The starting antibody Fv lay across the strands of its target, a RusA family crossover junction endodeoxyribonuclease from Actinomycetes.

Target: MISFFVPGTPAGQGSKTFYGKGRMAESSKKLKPWRDEVTRVAKLHALDAPIDLPVRVYATFWIERPGRPKFADYPATPFDLDKLCRGVGDALQQSGLLKDDSRIVTWVAKKRWALDTPGASISIEPVTPAD

Starting Fv: VH: QVQLQQSGPELVKPGVSVKISCKASGYNFTYFYMYWVKQRPGQGLEWIGWINPGNGKTKYNEKFKGKATLTADTSSSTASMQLSSLTSEDSAVYFCARYSLAEKSYWGQGTSVTVSS VL: DIVLTQSPASLAVSLGQRATISCRASESVSQPLLEFINWYQQKPGQPPKLLIYRLDDLASGIPARFSGSGSRTDFTLTINPVEADDVATYYCQQDLNGPMTFGSGTKLEIK

Predicted structure:
Amino acid sequence: MISFFVPGTPAGQGSKTFYGKGRMAESSKKLKPWRDEVTRVAKLHALDAPIDLPVRVYATFWIERPGRPKFADYPATPFDLDKLCRGVGDALQQSGLLKDDSRIVTWVAKKRWALDTPGASISIEPVTPAD
Amino acid sequence: QVQLQQSGPELVKPGVSVKISCKASGYNFTYFYMYWVKQRPGQGLEWIGWINPGNGKTKYNEKFKGKATLTADTSSSTASMQLSSLTSEDSAVYFCARYSLAEKSYWGQGTSVTVSS
Amino acid sequence: DIVLTQSPASLAVSLGQRATISCRASESVSQPLLEFINWYQQKPGQPPKLLIYRLDDLASGIPARFSGSGSRTDFTLTINPVEADDVATYYCQQDLNGPMTFGSGTKLEIK
């Protein structure tokens, strides 16, 4: 079982961004720094061999609250939760913490307004049939 | 089913040592930390420490350093705690518990240790 | 070490009413670490039973009349409505990178 926090501005890769180089470039500019930071922090927790068994991943994305949010209680805005999870999965694999992001058989994921530091709280543990 | 089966009650004299066992079943013993908790009669819960059964690494609550020693035997899937130089302050129920962030928690049934002269 | 102080130490609540149990941490829990705040129920002669984990998520098999909330230093377990089976002692717990600590405990009784 491994747990860590990655400070930063969570970003997800937009799907189907063939149109306009500017749109793709902007998405890359936000995603790459975030995914690089997730990878860096996750690598600090990789010790011997990559985890190569079924896992559950918990992810809470702490989103910086704007001054006038469209939704006061939840960050229900364009940072699609599934896109954020995909970015974390890629980073966990890239870091060597997971052998392959296909080992993730369950996501427990949330978006919340950050109270302090924006980022992601990430925890990984094996799945057992009794759980 | 995940089960943590602890050894039976201990009635011991002051100054000796006792070893409490916690046998795990229903999951891969090396995948999860095991931790230990002390509860004196009518009192709250105190964390003693944890052990990583996969590599034997431990961490102790400073209060229990020198008092408790945690070990794990992967061949028998058993975590153990030795309590040394027993005094009346060590009379308590001791629990083992599997450390997890999952929606379920698993605790042993508890082992009563009574230190009397 | 983070000391968790619960209040009240005991309370008596009528069946069907609301019970509120407070847990105060000696240090502010930054919001990324709130997911290490849990609540347990313990009945005499039994090990603790997980009620709430990750601050406000219900543990498996726990009815929705239990809820958790809080931030920084102040955390709350709410039981609404209280039922006879809820007679027990309740503990908050923090599981941060230090020594794990439990709250002082709150005994719930039916009046």
């Amino acid at each position: 079982m491994i747990s860590f926090f990655v400070p930063g501005t969570p970003a997800g890769q937009g799907s189907k961004t063939f149109y306009g180089k500017g749109r793709m470039a902007e998405s890359s500019k936000k995603l790459k720094p975030w995914r690089d930071e997730v990878t860096r922090v996750a690598k600090l927790h990789a010790l011997d061999a990559p985890i190569d068994l079924p896992v559950r991943v918990y992810a809470t994305f702490w989103i910086e609250r704007p001054g006038r949010p469209k939704f006061a209680d939840y960050p229900a805005t364009p940072f699609d939760l599934d896109k954020l999870c995909r970015g974390v999965g890629d980073a966990l694999q890239q870091s060597g913490l997971l052998k392959d992001d296909s080992r993730i058989v369950t996501w427990v994921a949330k978006k919340r307004w950050a109270l302090d530091t924006p980022g992601a709280s990430i925890s990984i543990e094996p799945v057992t049939p009794a759980d | 089913q995940v089960q943590l089966q602890q050894s039976g009650p201990e009635l011991v004299k002051p100054g000796v040592s006792v070893k409490i066992s916690c046998k795990a079943s229903g999951y891969n013993f090396t995948y999860f930390y095991m931790y230990w908790v002390k509860q004196r009669p009518g009192q709250g819960l105190e964390w003693i420490g944890w052990i990583n059964p996969g590599n034997g690494k431990t961490k102790y609550n400073e209060k229990f350093k020198g008092k408790a020693t945690l070990t794990a035997d992967t061949s028998s899937s058993t975590a153990s705690m030795q309590l040394s130089s027993l005094t009346s302050e060590d009379s308590a129920v001791y629990f083992c518990a599997r450390y997890s962030l999952a929606e379920k928690s698993y605790w042993g049934q508890g082992t009563s240790v009574t230190v009397s002269s | 070490d983070i000391v968790l102080t619960q209040s009240p130490a005991s309370l008596a609540v009528s069946l069907g009413q609301r019970a509120t149990i407070s847990c105060r941490a000696s240090e502010s829990v930054s919001q990324p670490l709130l997911e290490f705040i849990n609540w347990y129920q313990q009945k005499p002669g039994q090990p603790p039973k997980l009620l709430i984990y990750r601050l406000d998520d219900l543990a498996s098999g726990i009815p929705a009349r239990f809820s958790g909330s809080g931030s920084r230093t102040d955390f709350t377990l709410t039981i609404n409505p209280v039922e006879a089976d809820d007679v027990a002692t309740y503990y908050c717990q923090q599981d941060l990178n230090g020594p794990m600590t439990f709250g002082s405990g709150t005994k719930l009784e039916i009046k």

All structures were predicted, and every outcome came from comparing computed interfaces rather than from measurement. Numbering is sequential along each chain; binder residues carry HC (heavy chain) or LC (light chain), and unprefixed residues are the target's.

CDR-H3 met Met1, Tyr58 and Glu125, while CDR-H1 covered Leu53, Pro126 and Thr128. CDR-L1 reached Ser3, Phe5 and Trp62, and CDR-L2 aspartates paired with Lys110 and Arg112.

## Variant 1

Methionine in place of HC Ser100, arginine in place of LC Glu35 and isoleucine in place of LC Phe36 destabilized the predicted complex. The pose shifted, the serine's hydrogen bond to Glu125 and the glutamate's to Thr60 disappeared, and packing against Ser3 was lost. The arginine's new salt bridge with Asp116 apparently could not compensate, and the starting design remained the incumbent.

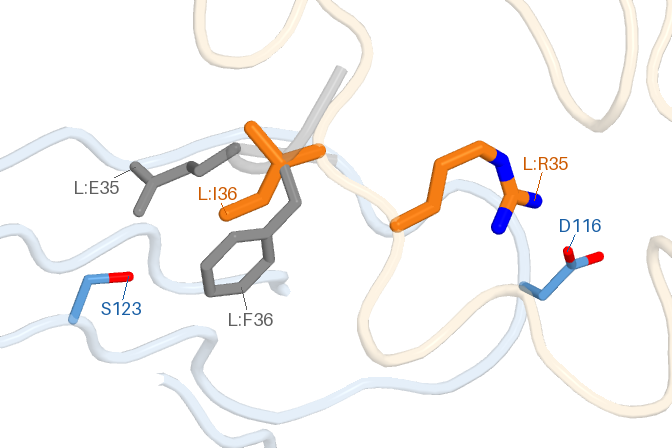
Arginine at LC 35 and isoleucine at LC 36 near Asp116 and Ser123, with the old binder superposed on the new pose (old side chains gray, new orange, target blue). Only one of the repeated predictions is pictured each time, with dashes for its possible hydrogen bonds; the discussion ignores those that don't recur across predictions.

## Variant 2

With lysine in place of HC Tyr31 and glycine in place of HC Ser100, the Fv was expected to bind far less avidly than the incumbent. It could not be placed reliably, so lost packing against Leu53 and Pro126 and a lost bond to Glu125 were only possible causes.

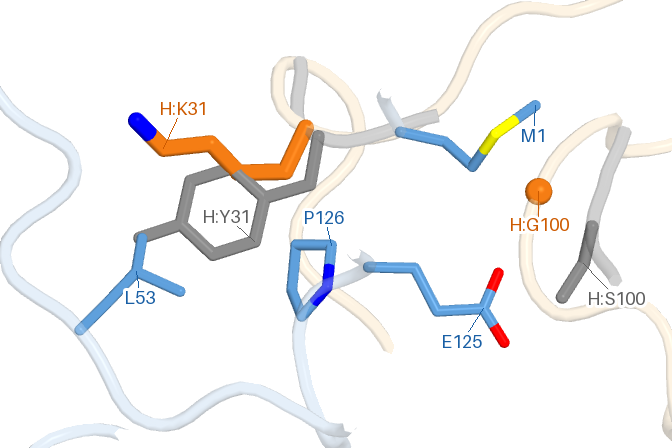
Lysine at HC 31 and glycine at HC 100, superposed on the earlier pose near Leu53, Glu125 and Pro126.

## Variant 3

Carrying asparagine in place of HC Tyr31 and arginine in place of LC Phe36, the Fv was predicted to bind better and became the incumbent. The asparagine kept Pro126 but released Leu53, while the arginine only grazed Met1, Ser3 and Ser123. LC Arg72 gained a hydrogen bond to the Leu115 backbone as LC Gln31 lost one to Asp116. These contacts did not readily explain the gain.

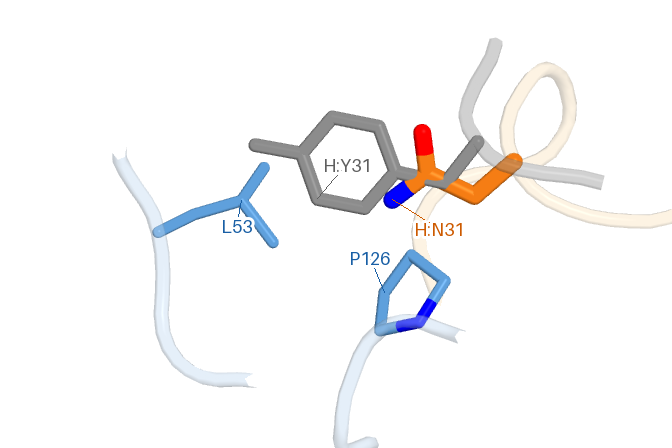
Asparagine in place of HC Tyr31, beside Leu53 and Pro126.

## Variant 4

With lysine in place of HC Ala102 and tyrosine in place of LC Asp95, computed binding came out far weaker. The alanine's backbone had bonded to Tyr58 and Glu125, whereas the aspartate had made no lasting contact. No trustworthy pose emerged to explain the loss.

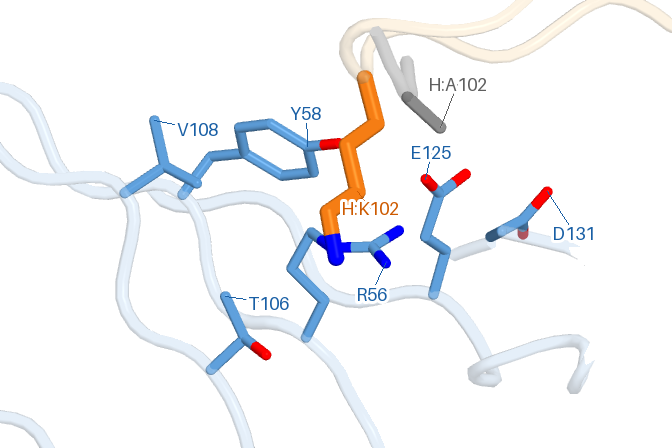
Lysine at HC 102, superposed on the earlier pose near Arg56, Tyr58 and Glu125.

## Variant 5

Lysine in place of HC Ala102, phenylalanine in place of LC Arg36 and glutamate in place of LC Pro99 together benefited predicted binding, giving a new incumbent. In a shifted pose, the restored ring lay against Ser3, Phe4, Phe5 and Ser121. The lysine packed against Arg56 and Tyr58, plausibly through its long aliphatic stem, and HC Glu103 gained a salt bridge with Arg56. LC Glu99 stayed out of contact. Broader packing probably helped, though no mutation could be credited alone.

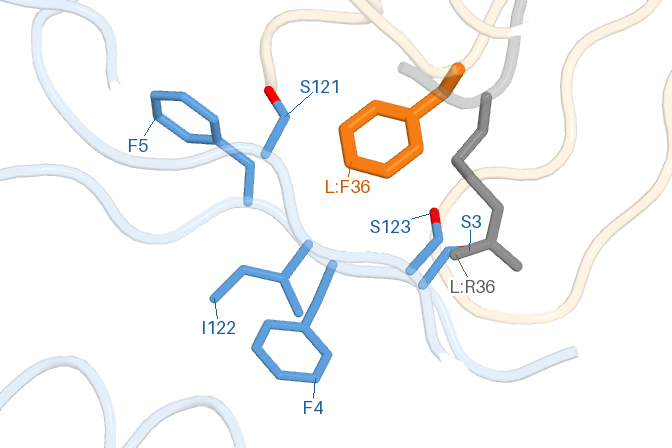
Phenylalanine at LC 36 near Ser3, Phe4, Phe5 and Ser121, with the old binder superposed on the new pose.

## Variant 6

Aspartate in place of LC Val29 and tyrosine in place of LC Asp95 left the modelled complex about as stable, and neither was kept. The new aspartate merely brushed Asp116. The tyrosine retained the backbone bond to Ser3 and added packing against Met1 and Ser3, perhaps offset by LC Arg54 losing hydrogen bonds to Ser121 and Ser123.

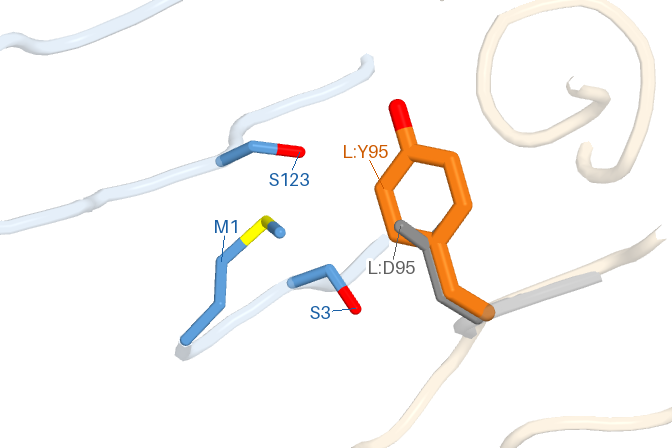
Tyrosine in place of LC Asp95, with Met1, Ser3 and Ser123.

## Variant 7

The Fv with asparagine in place of LC Glu35, proline in place of LC Leu96 and threonine in place of LC Asn97 was expected to bind far less avidly. The pose moved and the glutamate's salt bridge to Arg112 vanished. The two CDR-L3 positions let go of Ser3, Phe4 and His45, possibly because proline distorted the backbone that had paired with Ser3.

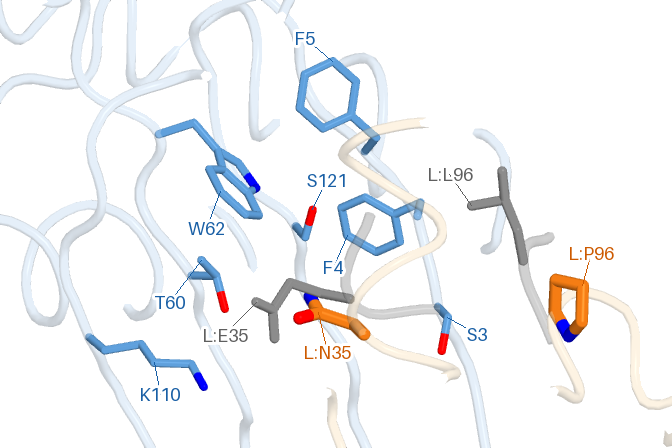
Asparagine at LC 35 and proline at LC 96, with Ser3, Phe4, Thr60 and Trp62.

## Variant 8

Carrying glutamate in place of HC Tyr33, threonine in place of HC Ser100 and alanine in place of HC Lys102, the Fv was predicted to bind worse. HC 33 remained marginal, but threonine, despite its hydroxyl, lost the serine's bond to Glu125. Alanine made backbone bonds without the lysine's packing, and the shifted pose lacked the HC Glu103 bridge to Arg56.

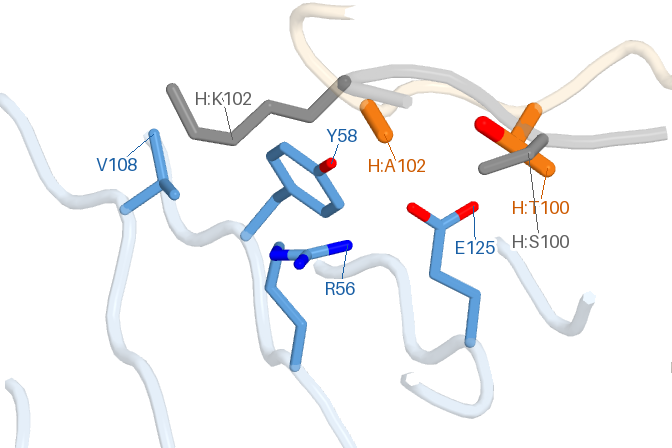
Alanine at HC 102 and threonine at HC 100, with Arg56, Tyr58 and Glu125.

## Variant 9

With aspartate in place of HC Asn31, tyrosine in place of LC Phe36 and asparagine in place of LC Leu96, modelled binding came out far weaker. As the pose shifted, HC 31 traded Leu53 for Pro126. The tyrosine hydrogen-bonded to Ser3, but neither LC position held Phe4 any longer, suggesting that this patch preferred nonpolar partners.

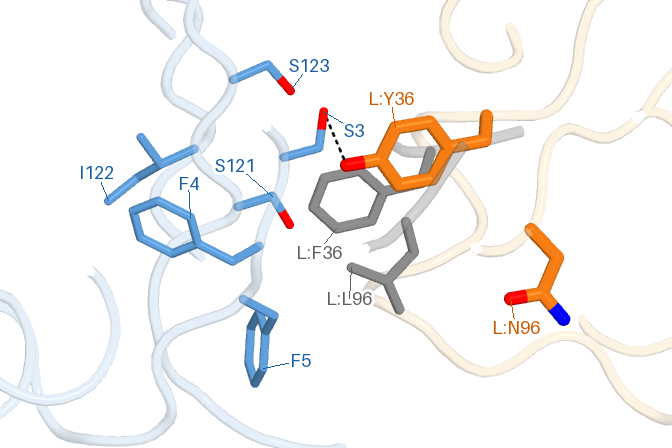
Tyrosine at LC 36 and asparagine at LC 96, with Ser3, Phe4 and Phe5.

## Variant 10

Glutamine in place of HC Arg98, methionine in place of HC Tyr99 and phenylalanine in place of HC Leu101 were strongly detrimental to predicted binding. The glutamine made no stable contact and the methionine scarcely reached Met1. The phenylalanine, perhaps too bulky for the leucine's site by Met1 and Tyr58, lay against Thr128 without the backbone bond to Glu125.

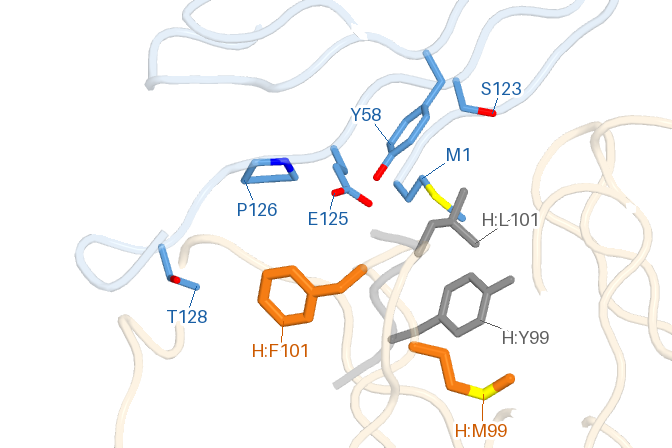
Phenylalanine at HC 101 and methionine at HC 99, with Met1, Tyr58 and Thr128.

## Variant 11

Valine in place of HC Tyr35, histidine in place of HC Tyr99 and isoleucine in place of LC Leu55 greatly destabilized the computed complex. Histidine still covered Met1, and the other positions lost only glancing contacts. The damage may have been indirect, since HC Glu103 parted from Arg56 and LC Asp95 lost its bond to Ser3.

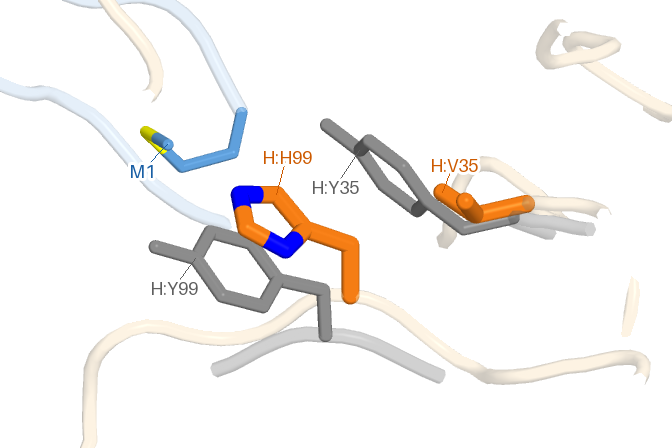
Histidine at HC 99 and valine at HC 35, with Met1.

## Variant 12

With leucine in place of HC Phe32, threonine in place of LC Phe36 and arginine in place of LC Asp56, the Fv was expected to bind far less avidly. Leucine preserved the packing against Pro126 and Thr128, but the small threonine only skimmed Ser3. The charge reversal exchanged salt bridges with Lys110 and Arg112 for likely repulsion from Lys110.

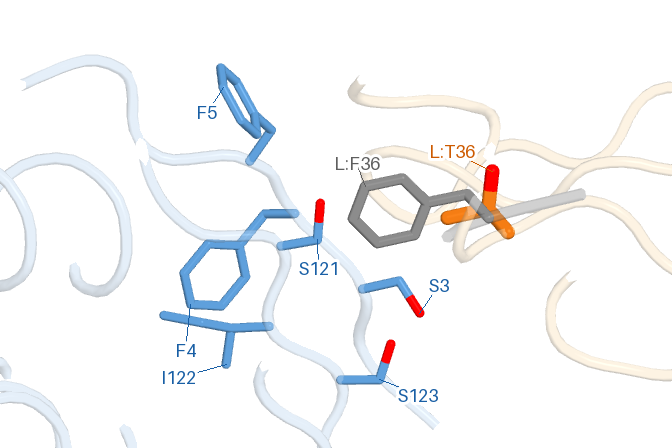
Threonine in place of LC Phe36, with Ser3, Phe4, Phe5 and Ser121.

## Variant 13

Carrying valine in place of HC Leu101 and threonine in place of LC Phe36, the Fv was predicted to bind far worse. Shorter, beta-branched side chains may have weakened packing around both Tyr58 and Phe4, but the pose was too uncertain to tell.

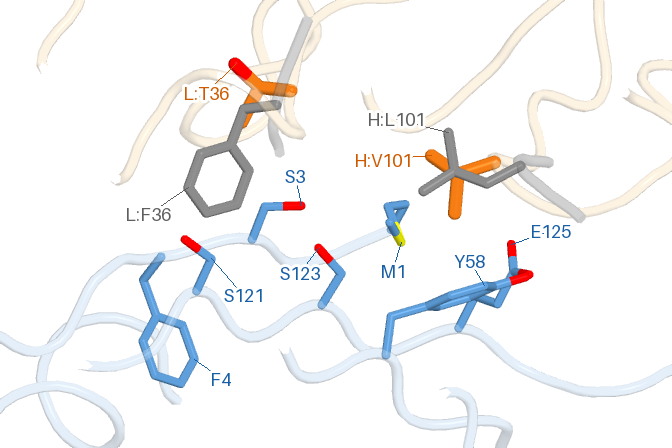
Valine at HC 101 and threonine at LC 36, superposed on the earlier pose near Met1, Phe4 and Tyr58.

## Variant 14

With isoleucine in place of HC Tyr99, glutamate in place of LC Leu34 and tyrosine in place of LC Asp95, computed binding came out stronger, and all were kept. The isoleucine left Met1, while the new tyrosine covered Met1 and Ser3 and hydrogen-bonded to Ser123. The glutamate still lay against Trp62 and Leu115 but lost a backbone bond to Ser121. The same tyrosine had accompanied a large loss in variant 4 and little change in variant 6, so any benefit seemed to depend on context.

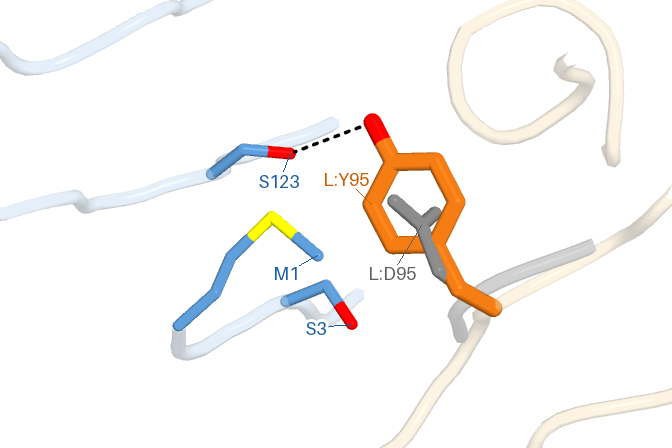
Tyrosine in place of LC Asp95, beside Met1, Ser3 and Ser123.

## What the target wanted

Variant 14 was the best overall, with predicted binding far better than at the start. It carried HC Asn31, HC Ile99, HC Lys102, LC Glu34, LC Tyr95 and LC Glu99.

Final Fv: VH: QVQLQQSGPELVKPGVSVKISCKASGYNFTNFYMYWVKQRPGQGLEWIGWINPGNGKTKYNEKFKGKATLTADTSSSTASMQLSSLTSEDSAVYFCARISLKEKSYWGQGTSVTVSS VL: DIVLTQSPASLAVSLGQRATISCRASESVSQPLEEFINWYQQKPGQPPKLLIYRLDDLASGIPARFSGSGSRTDFTLTINPVEADDVATYYCQQYLNGEMTFGSGTKLEIK

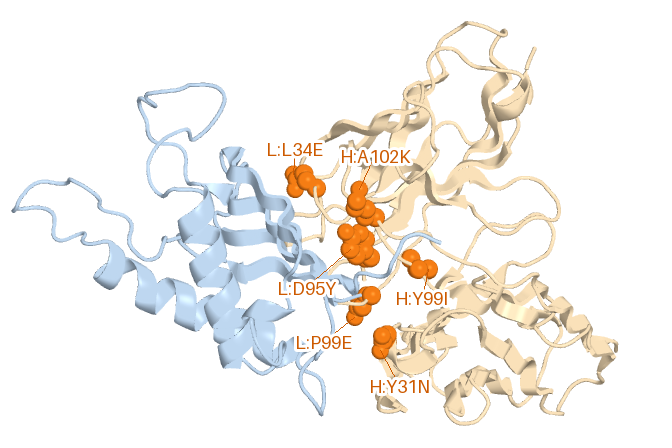
The final complex, with the target pale blue, the binder pale orange and mutated side chains as orange spheres.

The predictions favored packing along the target's N-terminal residues: tyrosine at LC 95 over Met1 and Ser3, phenylalanine at LC 36 and leucine at LC 96 against Phe4, with LC Asn97 pairing its backbone with Ser3. In CDR-H3 they favored serine at HC 100, leucine at HC 101 against Met1 and Tyr58, backbone bonds to Glu125, and HC Lys102 and HC Glu103 at Arg56. Acidic residues at LC 35 and LC 56 suited the region of Lys110 and Arg112, although only the former kept a salt bridge at the end.

The predictions disfavored removing those acids, resizing HC Leu101, or putting beta-branched residues at LC 36 and proline or asparagine at LC 96. Because mutations always came in groups, each preference remained an inference.